The target was a bacterial polymerase beta nucleotidyltransferase domain-containing protein.

Target sequence: MKLFTIAERKNLLEEEIHRIVEIIKKDYEPDRIILFGSLAEGKIHEWSDIDLLIVKKTAKRPIERCLEVCRLIKPKIGIDLFIYTPEEYEILINERFSFLVNILKMGKVLYEKGV

Starting minibinder sequence: GMTDAETREEELVRLGKIADTPGFRISPRRFANWIVLARLRGYSAEVAAGLQRAFDADPERLLEEARQAYRRAQQ

Predicted complex (target, then binder):
């Protein structure tokens, strides 16, 4: 059984984030990918999950969006996906939904189409 | 349109499909987010609050109820 140092765990997390972002960019083609939560704040611990907010135009229901992306990326590390359409994203920001407001303040944009 | 009971059942069916998916976990944050998005689709605040309270009180019981709703809907 291997023990990983803090630096090795950080490298594994960064490699996984890079891998899944590239798959999502190429195969899902979203408008935006934002990393948030503990990893965006630089807090790495043994059971760190990857938290992503994705903006993507889709007719699928919110629950089904997460399933389809998980099937594309086949995550190797725990992941939470929050996938909004552009319309939902805009409405929730305009209503100052605190979850989104906090993500915009503390998150790290990993990809944005047309930038 | 749909009654609150019918709306609750429809959402339980959707939740049950996910709860029946191997390796897919429903965290408190993900649940809350789905409730918010369901409200944007127009279902009542009372249904949304009821589902949130049920999840907060006993998430495993709610998920089992949801699995049962999903299995019923597949018939």
């Amino acid at each position: 059984m291997k023990l990983f140092t803090i630096a090795e765990r950080k490298n594994l997390l960064e490699e996984e984030i890079h891998r899944i972002v590239e798959i999502i960019k190429k195969d899902y083609e979203p408008d935006r990918i934002i990393l948030f939560g503990s990893l965006a704040e630089g807090k790495i611990h043994e059971w760190s999950d990857i938290d992503l907010l994705i903006v993507k135009k889709t007719a699928k229901r919110p629950i089904e969006r997460c399933l389809e992306v998980c099937r594309l990326i086949k995550p190797k590390i725990g992941i939470d996906l929050f996938i909004y359409t552009p319309e939902e994203y805009e409405i929730l920001i305009n209503e100052r939904f605190s979850f989104l407001v906090n993500i915009l303040k503390m998150g790290k944009v990993l990809y944005e189409k047309g930038v | 349109g749909m009654t609150d009971a019918e709306t609750r059942e429809e959402e339980l069916v959707r939740l049950g499909k996910i709860a029946d998916t191997p390796g897919f976990r429903i965290s408190p944050r993900r649940f809350a987010n789905w409730i918010v998005l369901a409200r944007l689709r127009g279902y009542s605040a009372e249904v949304a609050a009821g589902l949130q309270r049920a999840f907060d009180a006993d998430p495993e019981r709610l998920l089992e109820e949801a699995r049962q709703a999903y299995r019923r809907a597949q018939q």

All structures and binding outcomes described here were computed, not measured.

Round 1 tested F24L in the loop between the binder's first two helices, where Phe24 lay against the target's Cys66 and Cys70. Once F24L was made, the predicted interaction was preserved, and the starting design was retained. Leu24 touched both cysteines and also the target's Leu81, suggesting that this patch did not require an aromatic ring.

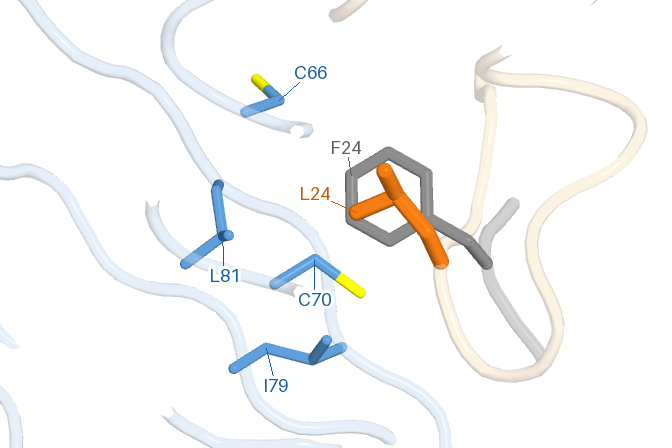
F24L is overlaid near target Cys66, Cys70 and Leu81, with the old side chain gray, the new one orange and target residues blue. In every panel, a dashed line is a polar contact in that particular model; the text counts only contacts that most of the models share.

In round 2, L40R replaced a leucine in the binder's second helix that touched target Glu88 and Leu92. It probably impaired binding, according to the prediction, and was dropped. The variant could not be placed reliably on the target, so poorer nonpolar packing against Leu92 was only a possible cause.

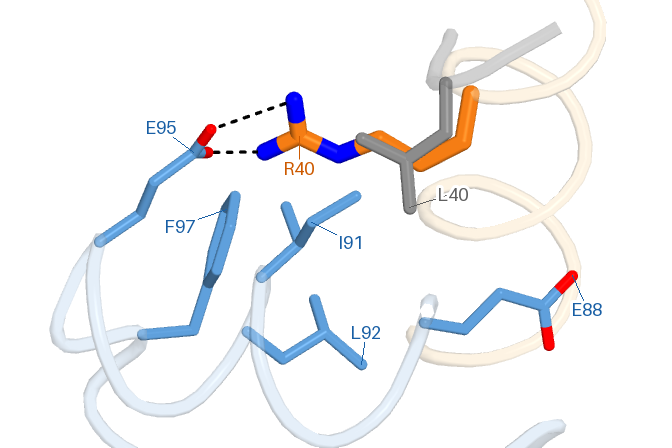
L40R is shown with target Glu88, Ile91 and Leu92.

Round 3 introduced I18S in the first helix, where Ile18 rested on target Ile63 and Leu67. The change was predicted to hurt binding and was not kept. The new contacts were uncertain, but a polar hydroxyl may have been a poor partner for two aliphatic side chains.

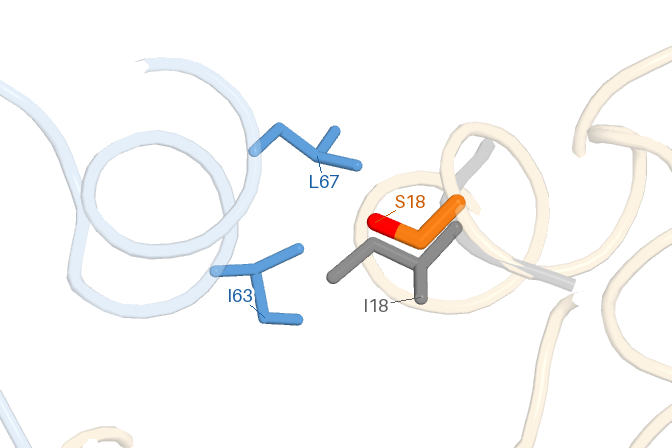
I18S is overlaid on the earlier pose beside target Ile63 and Leu67.

Round 4 tested T21W+N33I. The binder's loop residue Thr21 touched target Leu67, while Asn33, in the second helix, contacted target Phe82 and Tyr84 and hydrogen-bonded to the latter. The variant's affinity was estimated to be lower than that of the starting design. No dependable pose emerged. Tryptophan added bulk and isoleucine could not form the side-chain hydrogen bond, but neither effect was isolated.

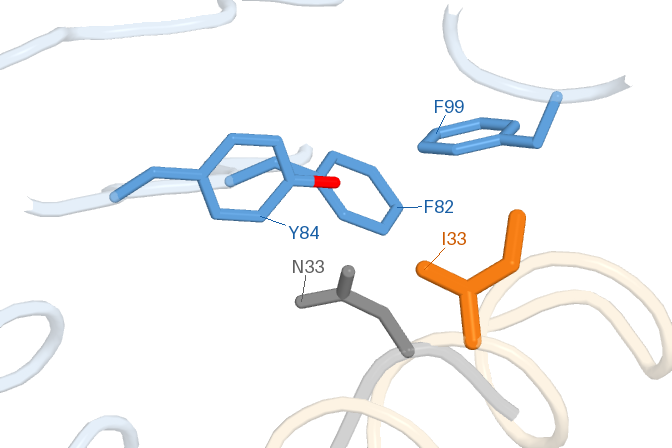
N33I is shown with target Phe82 and Tyr84.

In round 5, L37I altered a second-helix residue seated against target Pro62, Tyr84 and Glu88. Computationally, this binder bound less favorably than the starting design. Its contacts could not be assigned with confidence. Because the two side chains are isomers, shape was a likely factor: isoleucine branches nearer the backbone and is somewhat less suited to a helix.

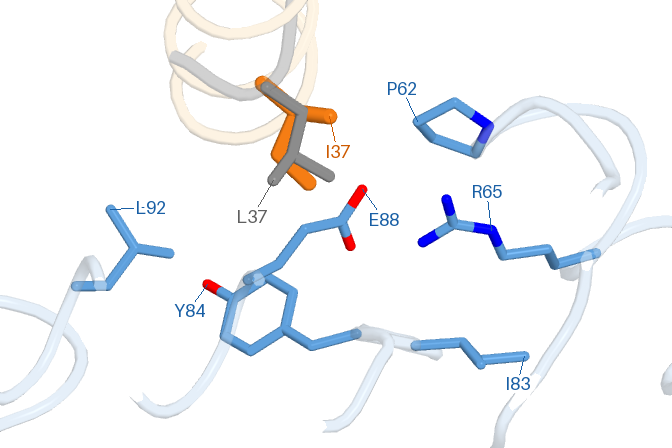
L37I is shown among target Pro62, Tyr84 and Glu88.

Round 6 made E10Q+S27A. Glu10 in the binder's first helix formed a salt bridge with target Arg61, and Ser27 in the loop hydrogen-bonded to target Asp80. Judged against the starting design, which remained the best so far, the variant's modelled hold was looser. Its placement was uncertain, and removal of the charge, the hydroxyl or both could have been responsible.

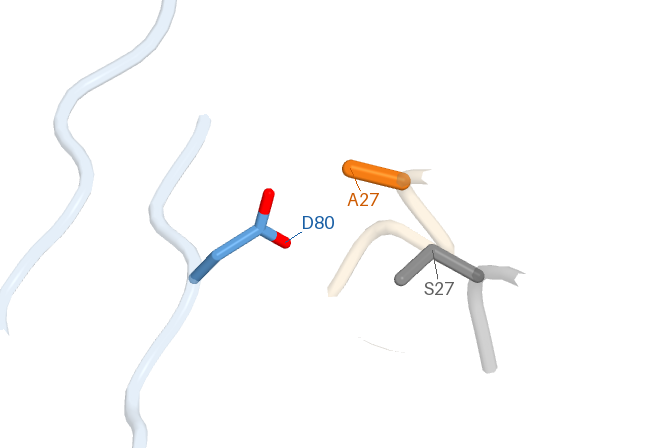
S27A is shown beside target Asp80.

Round 7 tested R30M in the second helix, where Arg30 lay against target Asp80 and Phe82 and formed a salt bridge with the aspartate. With this substitution, the predicted interaction was greatly strengthened, and R30M was carried forward. Met30 touched both residues and also reached target Cys66, while the binder's Arg41 gained contact with target Arg61. A flexible nonpolar chain apparently suited this partly hydrophobic site well enough to outweigh the lost salt bridge.

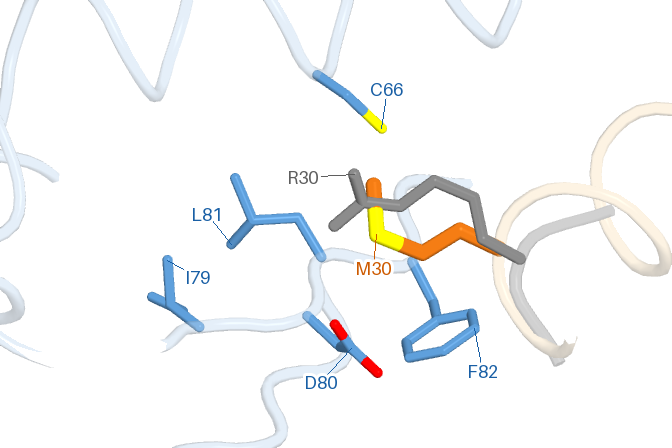
R30M is shown with target Cys66, Asp80 and Phe82.

In round 8, I18E was made on the R30M design, replacing the isoleucine that touched target Ile63 and Leu67. The prediction was that it probably impaired binding severely, and it was discarded. The binder shifted, with Glu18 contacting target Arg61, Pro62 and Ile63 and hydrogen-bonding to the backbone of Ile63 and Glu64. The binder's Arg14 lost its contacts with target Arg61 and Glu64. The carboxylate seemed to favor polar partners at the expense of the original fit.

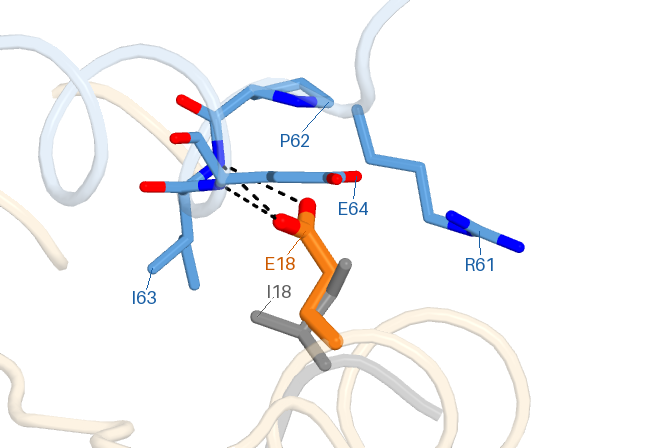
I18E is shown near target Arg61, Pro62, Ile63 and Glu64, with the old binder overlaid on the new pose.

Round 9 tried I18M at the same contact with target Ile63 and Leu67. The change was neutral for predicted binding and was not adopted. Met18 kept both partners, consistent with one nonpolar chain standing in for another. Elsewhere, the binder's Leu15 met target Ile63, and its Arg41 exchanged packing against target Arg61 for a salt bridge with Glu88 and proximity to the like-charged Arg65.

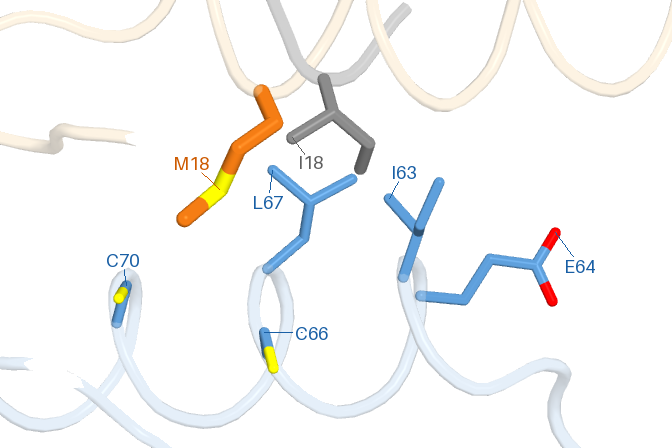
I18M is shown with target Ile63 and Leu67.

Round 10 tested N33Y, replacing the asparagine that touched target Phe82 and hydrogen-bonded to Tyr84. Affinity was estimated to be far lower than that of the best design so far, and no reliable arrangement was obtained. The site may have needed a compact polar residue, a reading also compatible with round 4.

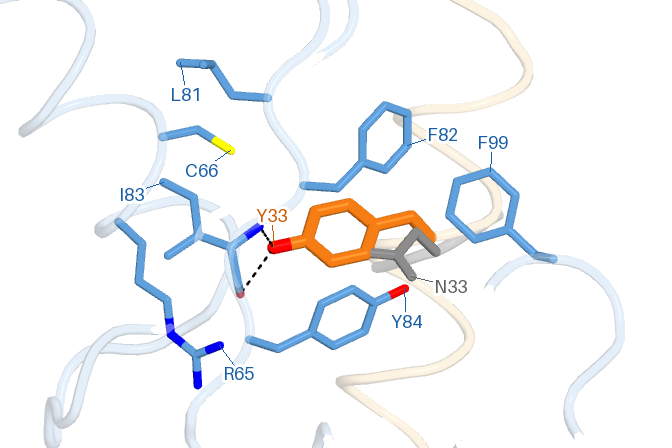
N33Y is shown among target Phe82, Ile83 and Tyr84.

In round 11, M30S replaced the methionine lying against target Cys66, Asp80 and Phe82. Computationally, this binder bound much less favorably, so Met30 stayed. Ser30 reached only Phe82, and the binder's Arg41 left target Arg61. New contacts elsewhere, including a backbone hydrogen bond between binder Gly23 and target Ile79, did not compensate. The benefit of methionine therefore seemed to come from filling the site, beyond simply removing arginine's charge.

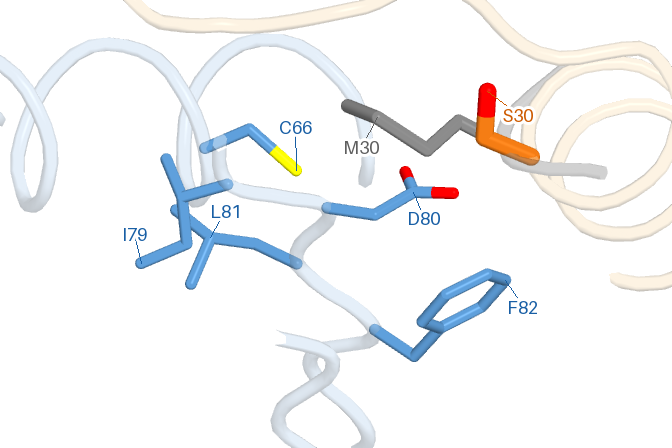
M30S is shown with target Cys66, Asp80 and Phe82.

Round 12 introduced R25P in the loop, where Arg25 now formed salt bridges with target Asp49 and Asp80. Against the best design so far, the variant's predicted hold was looser, and it was set aside. Pro25 made no consistent contact with the target. Loss of the polar links to the aspartates was a likely cause, although proline could also have constrained the loop.

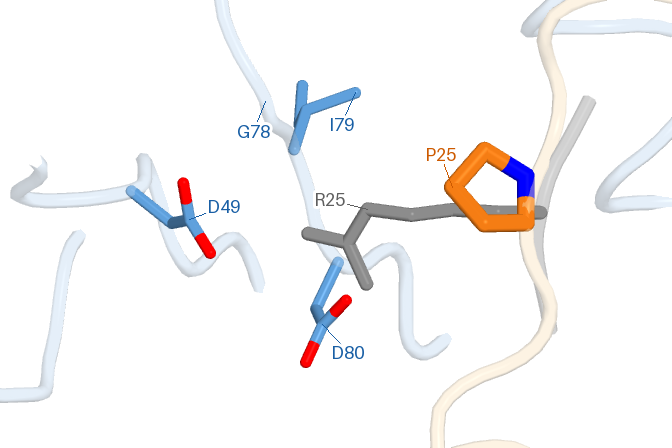
R25P is shown near target Asp49 and Asp80.

Round 13 tested L37D at the leucine touching target Pro62, Tyr84 and Glu88. Once it was made, the modelled interaction was badly undermined, and Leu37 was retained. The bound geometry remained uncertain, but aspartate would have removed nonpolar surface and brought a negative charge near the target's Glu88.

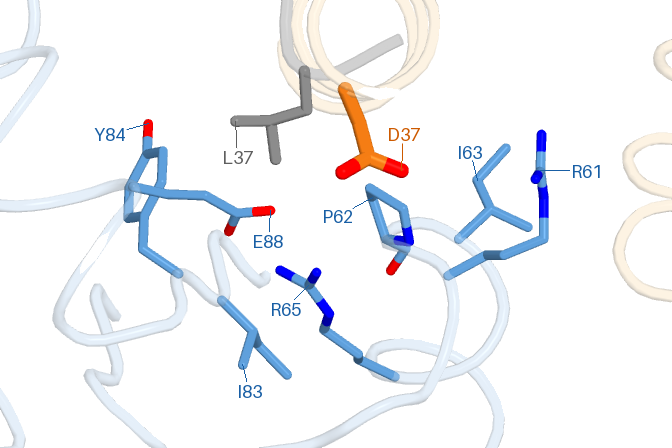
L37D is overlaid on the earlier pose among target Pro62, Tyr84 and Glu88.

In round 14, L40Y changed the leucine that rested on target Glu88 and Leu92. By the computed result it probably impaired binding, and it was not kept. Tyr40 still touched Leu92 but contacted target Ile91 in place of Glu88. Together with L40R, this suggested that leucine fitted better than longer side chains with polar ends.

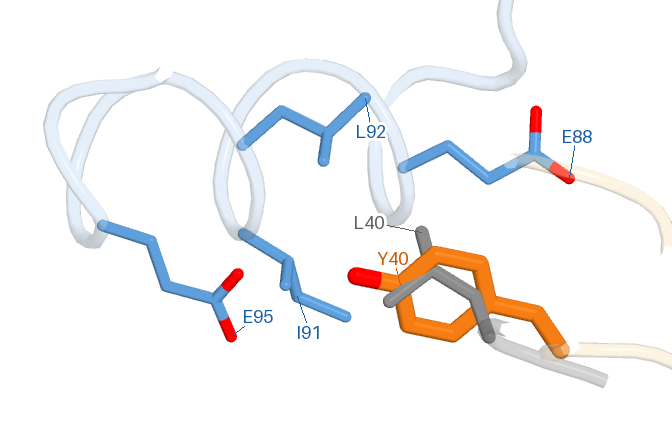
L40Y is shown with target Glu88, Ile91 and Leu92.

Round 15 applied I18A to the isoleucine facing target Ile63 and Leu67. The change was predicted to help binding greatly, and R30M+I18A became the best design so far. Ala18 touched only Leu67, but the binder's Leu15, Phe24 and Arg25 gained contacts with target Ile63, Leu67 and Gly78, respectively. A small, nonpolar, helix-favoring residue may have let its neighbors settle closer. This would also explain why the bulkier methionine gave no gain and the polar serine and glutamate fared poorly.

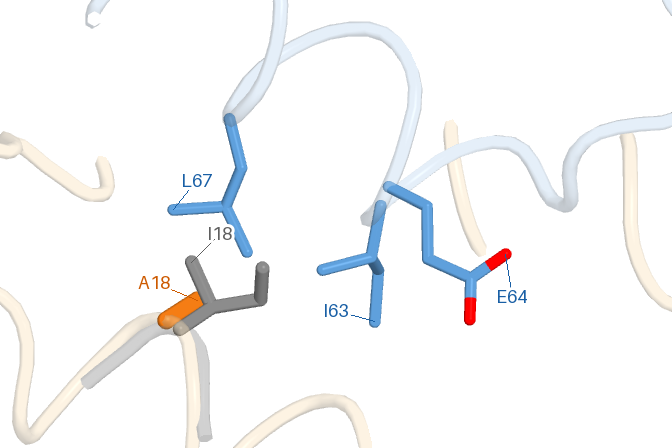
I18A is shown beside target Ile63, Glu64 and Leu67.

Round 16 tested F24I, with Phe24 now lying against target Cys66, Leu67 and Cys70. Estimated affinity was far below that of the best design so far, and phenylalanine stayed. Ile24 kept Leu67 and Cys70 but lost Cys66, and the binder's Arg41 no longer packed against target Arg61. Since leucine had been tolerated, albeit in the starting design, branching next to the backbone may have limited isoleucine's reach.

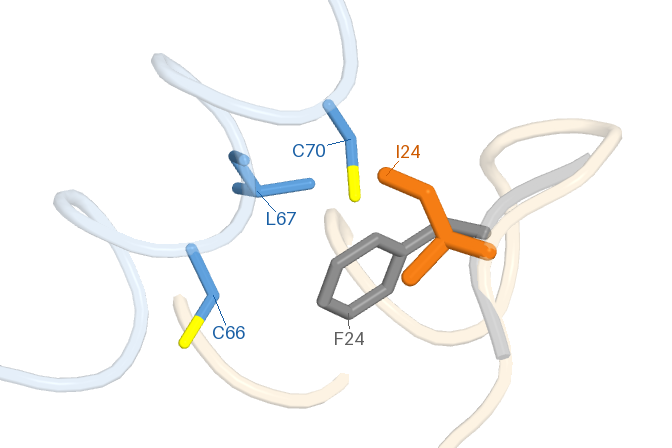
F24I is shown with target Cys66, Leu67 and Cys70.

Round 17 made E11F+R14D in the first helix. Glu11 only grazed target Ile63, and Arg14 lay against the like-charged target Arg61. Computationally, this binder bound more favorably than the best design so far, and both substitutions were carried forward. Phe11 and Asp14 both contacted Ile63, and Asp14 formed a salt bridge with Arg61. The binder's Glu10 and Lys17 also gained salt bridges with target Arg61 and Glu64, respectively. Added nonpolar packing and a switch from repulsion to attraction were both plausible causes, but their shares could not be separated.

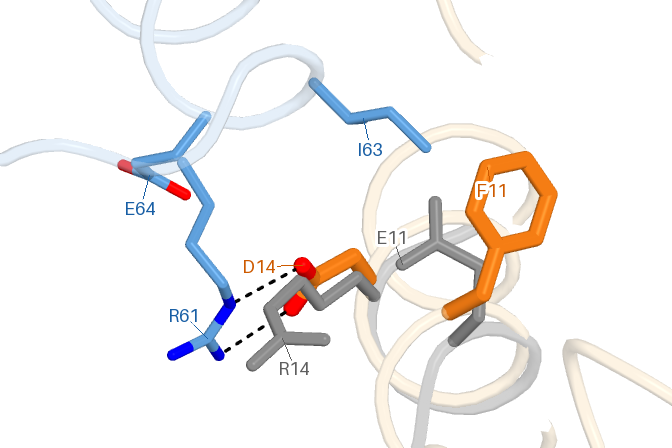
E11F+R14D is shown with target Arg61, Ile63 and Glu64.

In round 18, R29V replaced a second-helix arginine that formed salt bridges with target Asp51 and Asp80 and touched Phe82. The variant's predicted hold was neither firmer nor looser than that of the best design so far, so Arg29 remained. Val29 contacted target Phe82 and Phe99, while the binder's Met30 lost target Cys66. Packing against the aromatic rings may have offset the missing salt bridges.

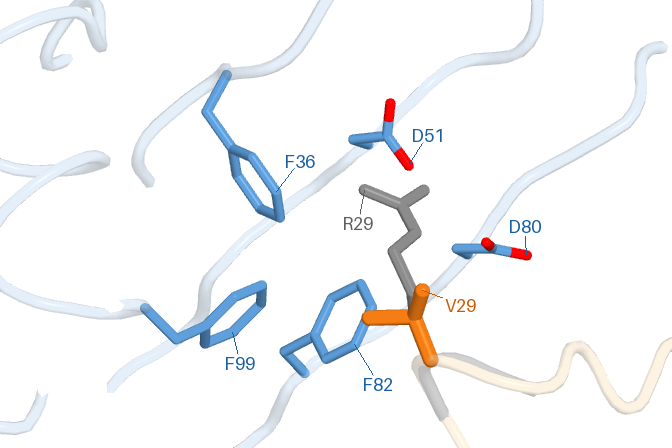
R29V is shown among target Asp51, Asp80, Phe82 and Phe99.

Round 19 tested K17D+R25Q. Lys17 in the binder's first helix paired with target Glu64, touched Leu67 and sat near the like-charged Arg71, while the binder's Arg25 formed salt bridges with target Asp49 and Asp80. With both substitutions made, the predicted interaction was preserved, and the pair was not adopted. Asp17 kept Leu67 and paired with Arg71, and Gln25 hydrogen-bonded to both target aspartates. The binder's Thr21 gained a hydrogen bond to target Arg71, but its Asp14 approached the like-charged target Glu64 and its Met30 lost target Cys66. These exchanges appeared to balance, though neither substitution was tested alone.

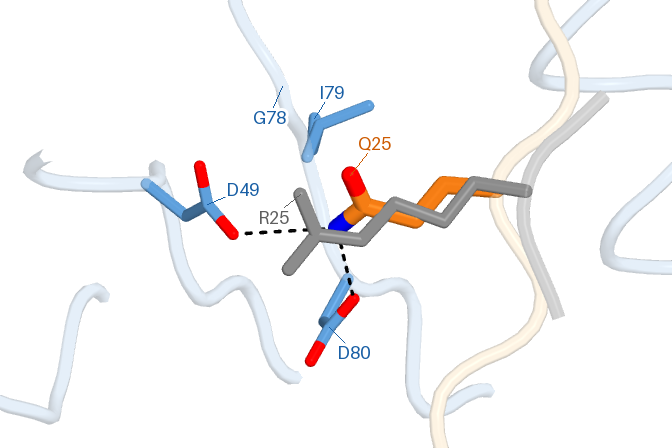
R25Q is shown near target Asp49 and Asp80.

The best design overall carried E11F+R14D+I18A+R30M and was predicted to bind far better than the starting design, with a confidently modelled interface.

Final sequence: GMTDAETREEFLVDLGKAADTPGFRISPRMFANWIVLARLRGYSAEVAAGLQRAFDADPERLLEEARQAYRRAQQ

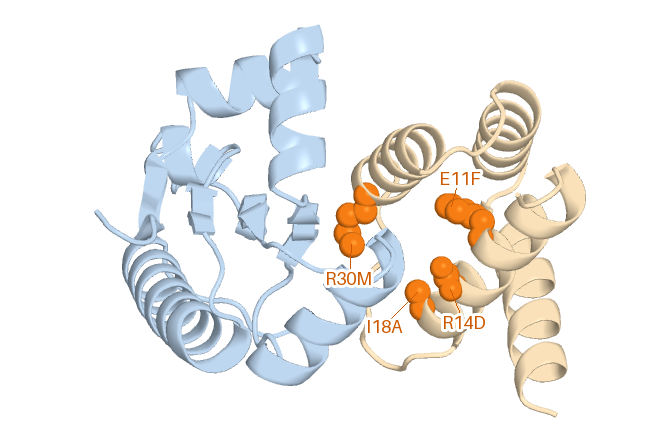
The final complex is shown with the target pale blue, the binder pale orange and the side chains of E11F+R14D+I18A+R30M as orange spheres.

The predictions favored a closely fitted nonpolar interface bordered by complementary polar groups. The largest gains came from a long, flexible nonpolar residue at binder position 30, against target Cys66 and Phe82, and a small nonpolar one at position 18, against target Leu67. They also favored phenylalanine or leucine at position 24, leucine at positions 37 and 40, and a compact, hydrogen-bonding asparagine at position 33, beside target Tyr84.

Around this core, the preferred binder combined acidic residues at positions 10 and 14, facing target Arg61, with Phe11 against target Ile63. It also offered hydrogen-bond donors at positions 25 and 27 to the target's acidic patch at Asp49 and Asp80, whereas the salt bridges from position 29 were replaceable. The predictions argued against polar residues at position 18, serine or arginine at 30, isoleucine at 24 or 37, proline at 25, tyrosine at 33, aspartate at 37, and arginine or tyrosine at 40.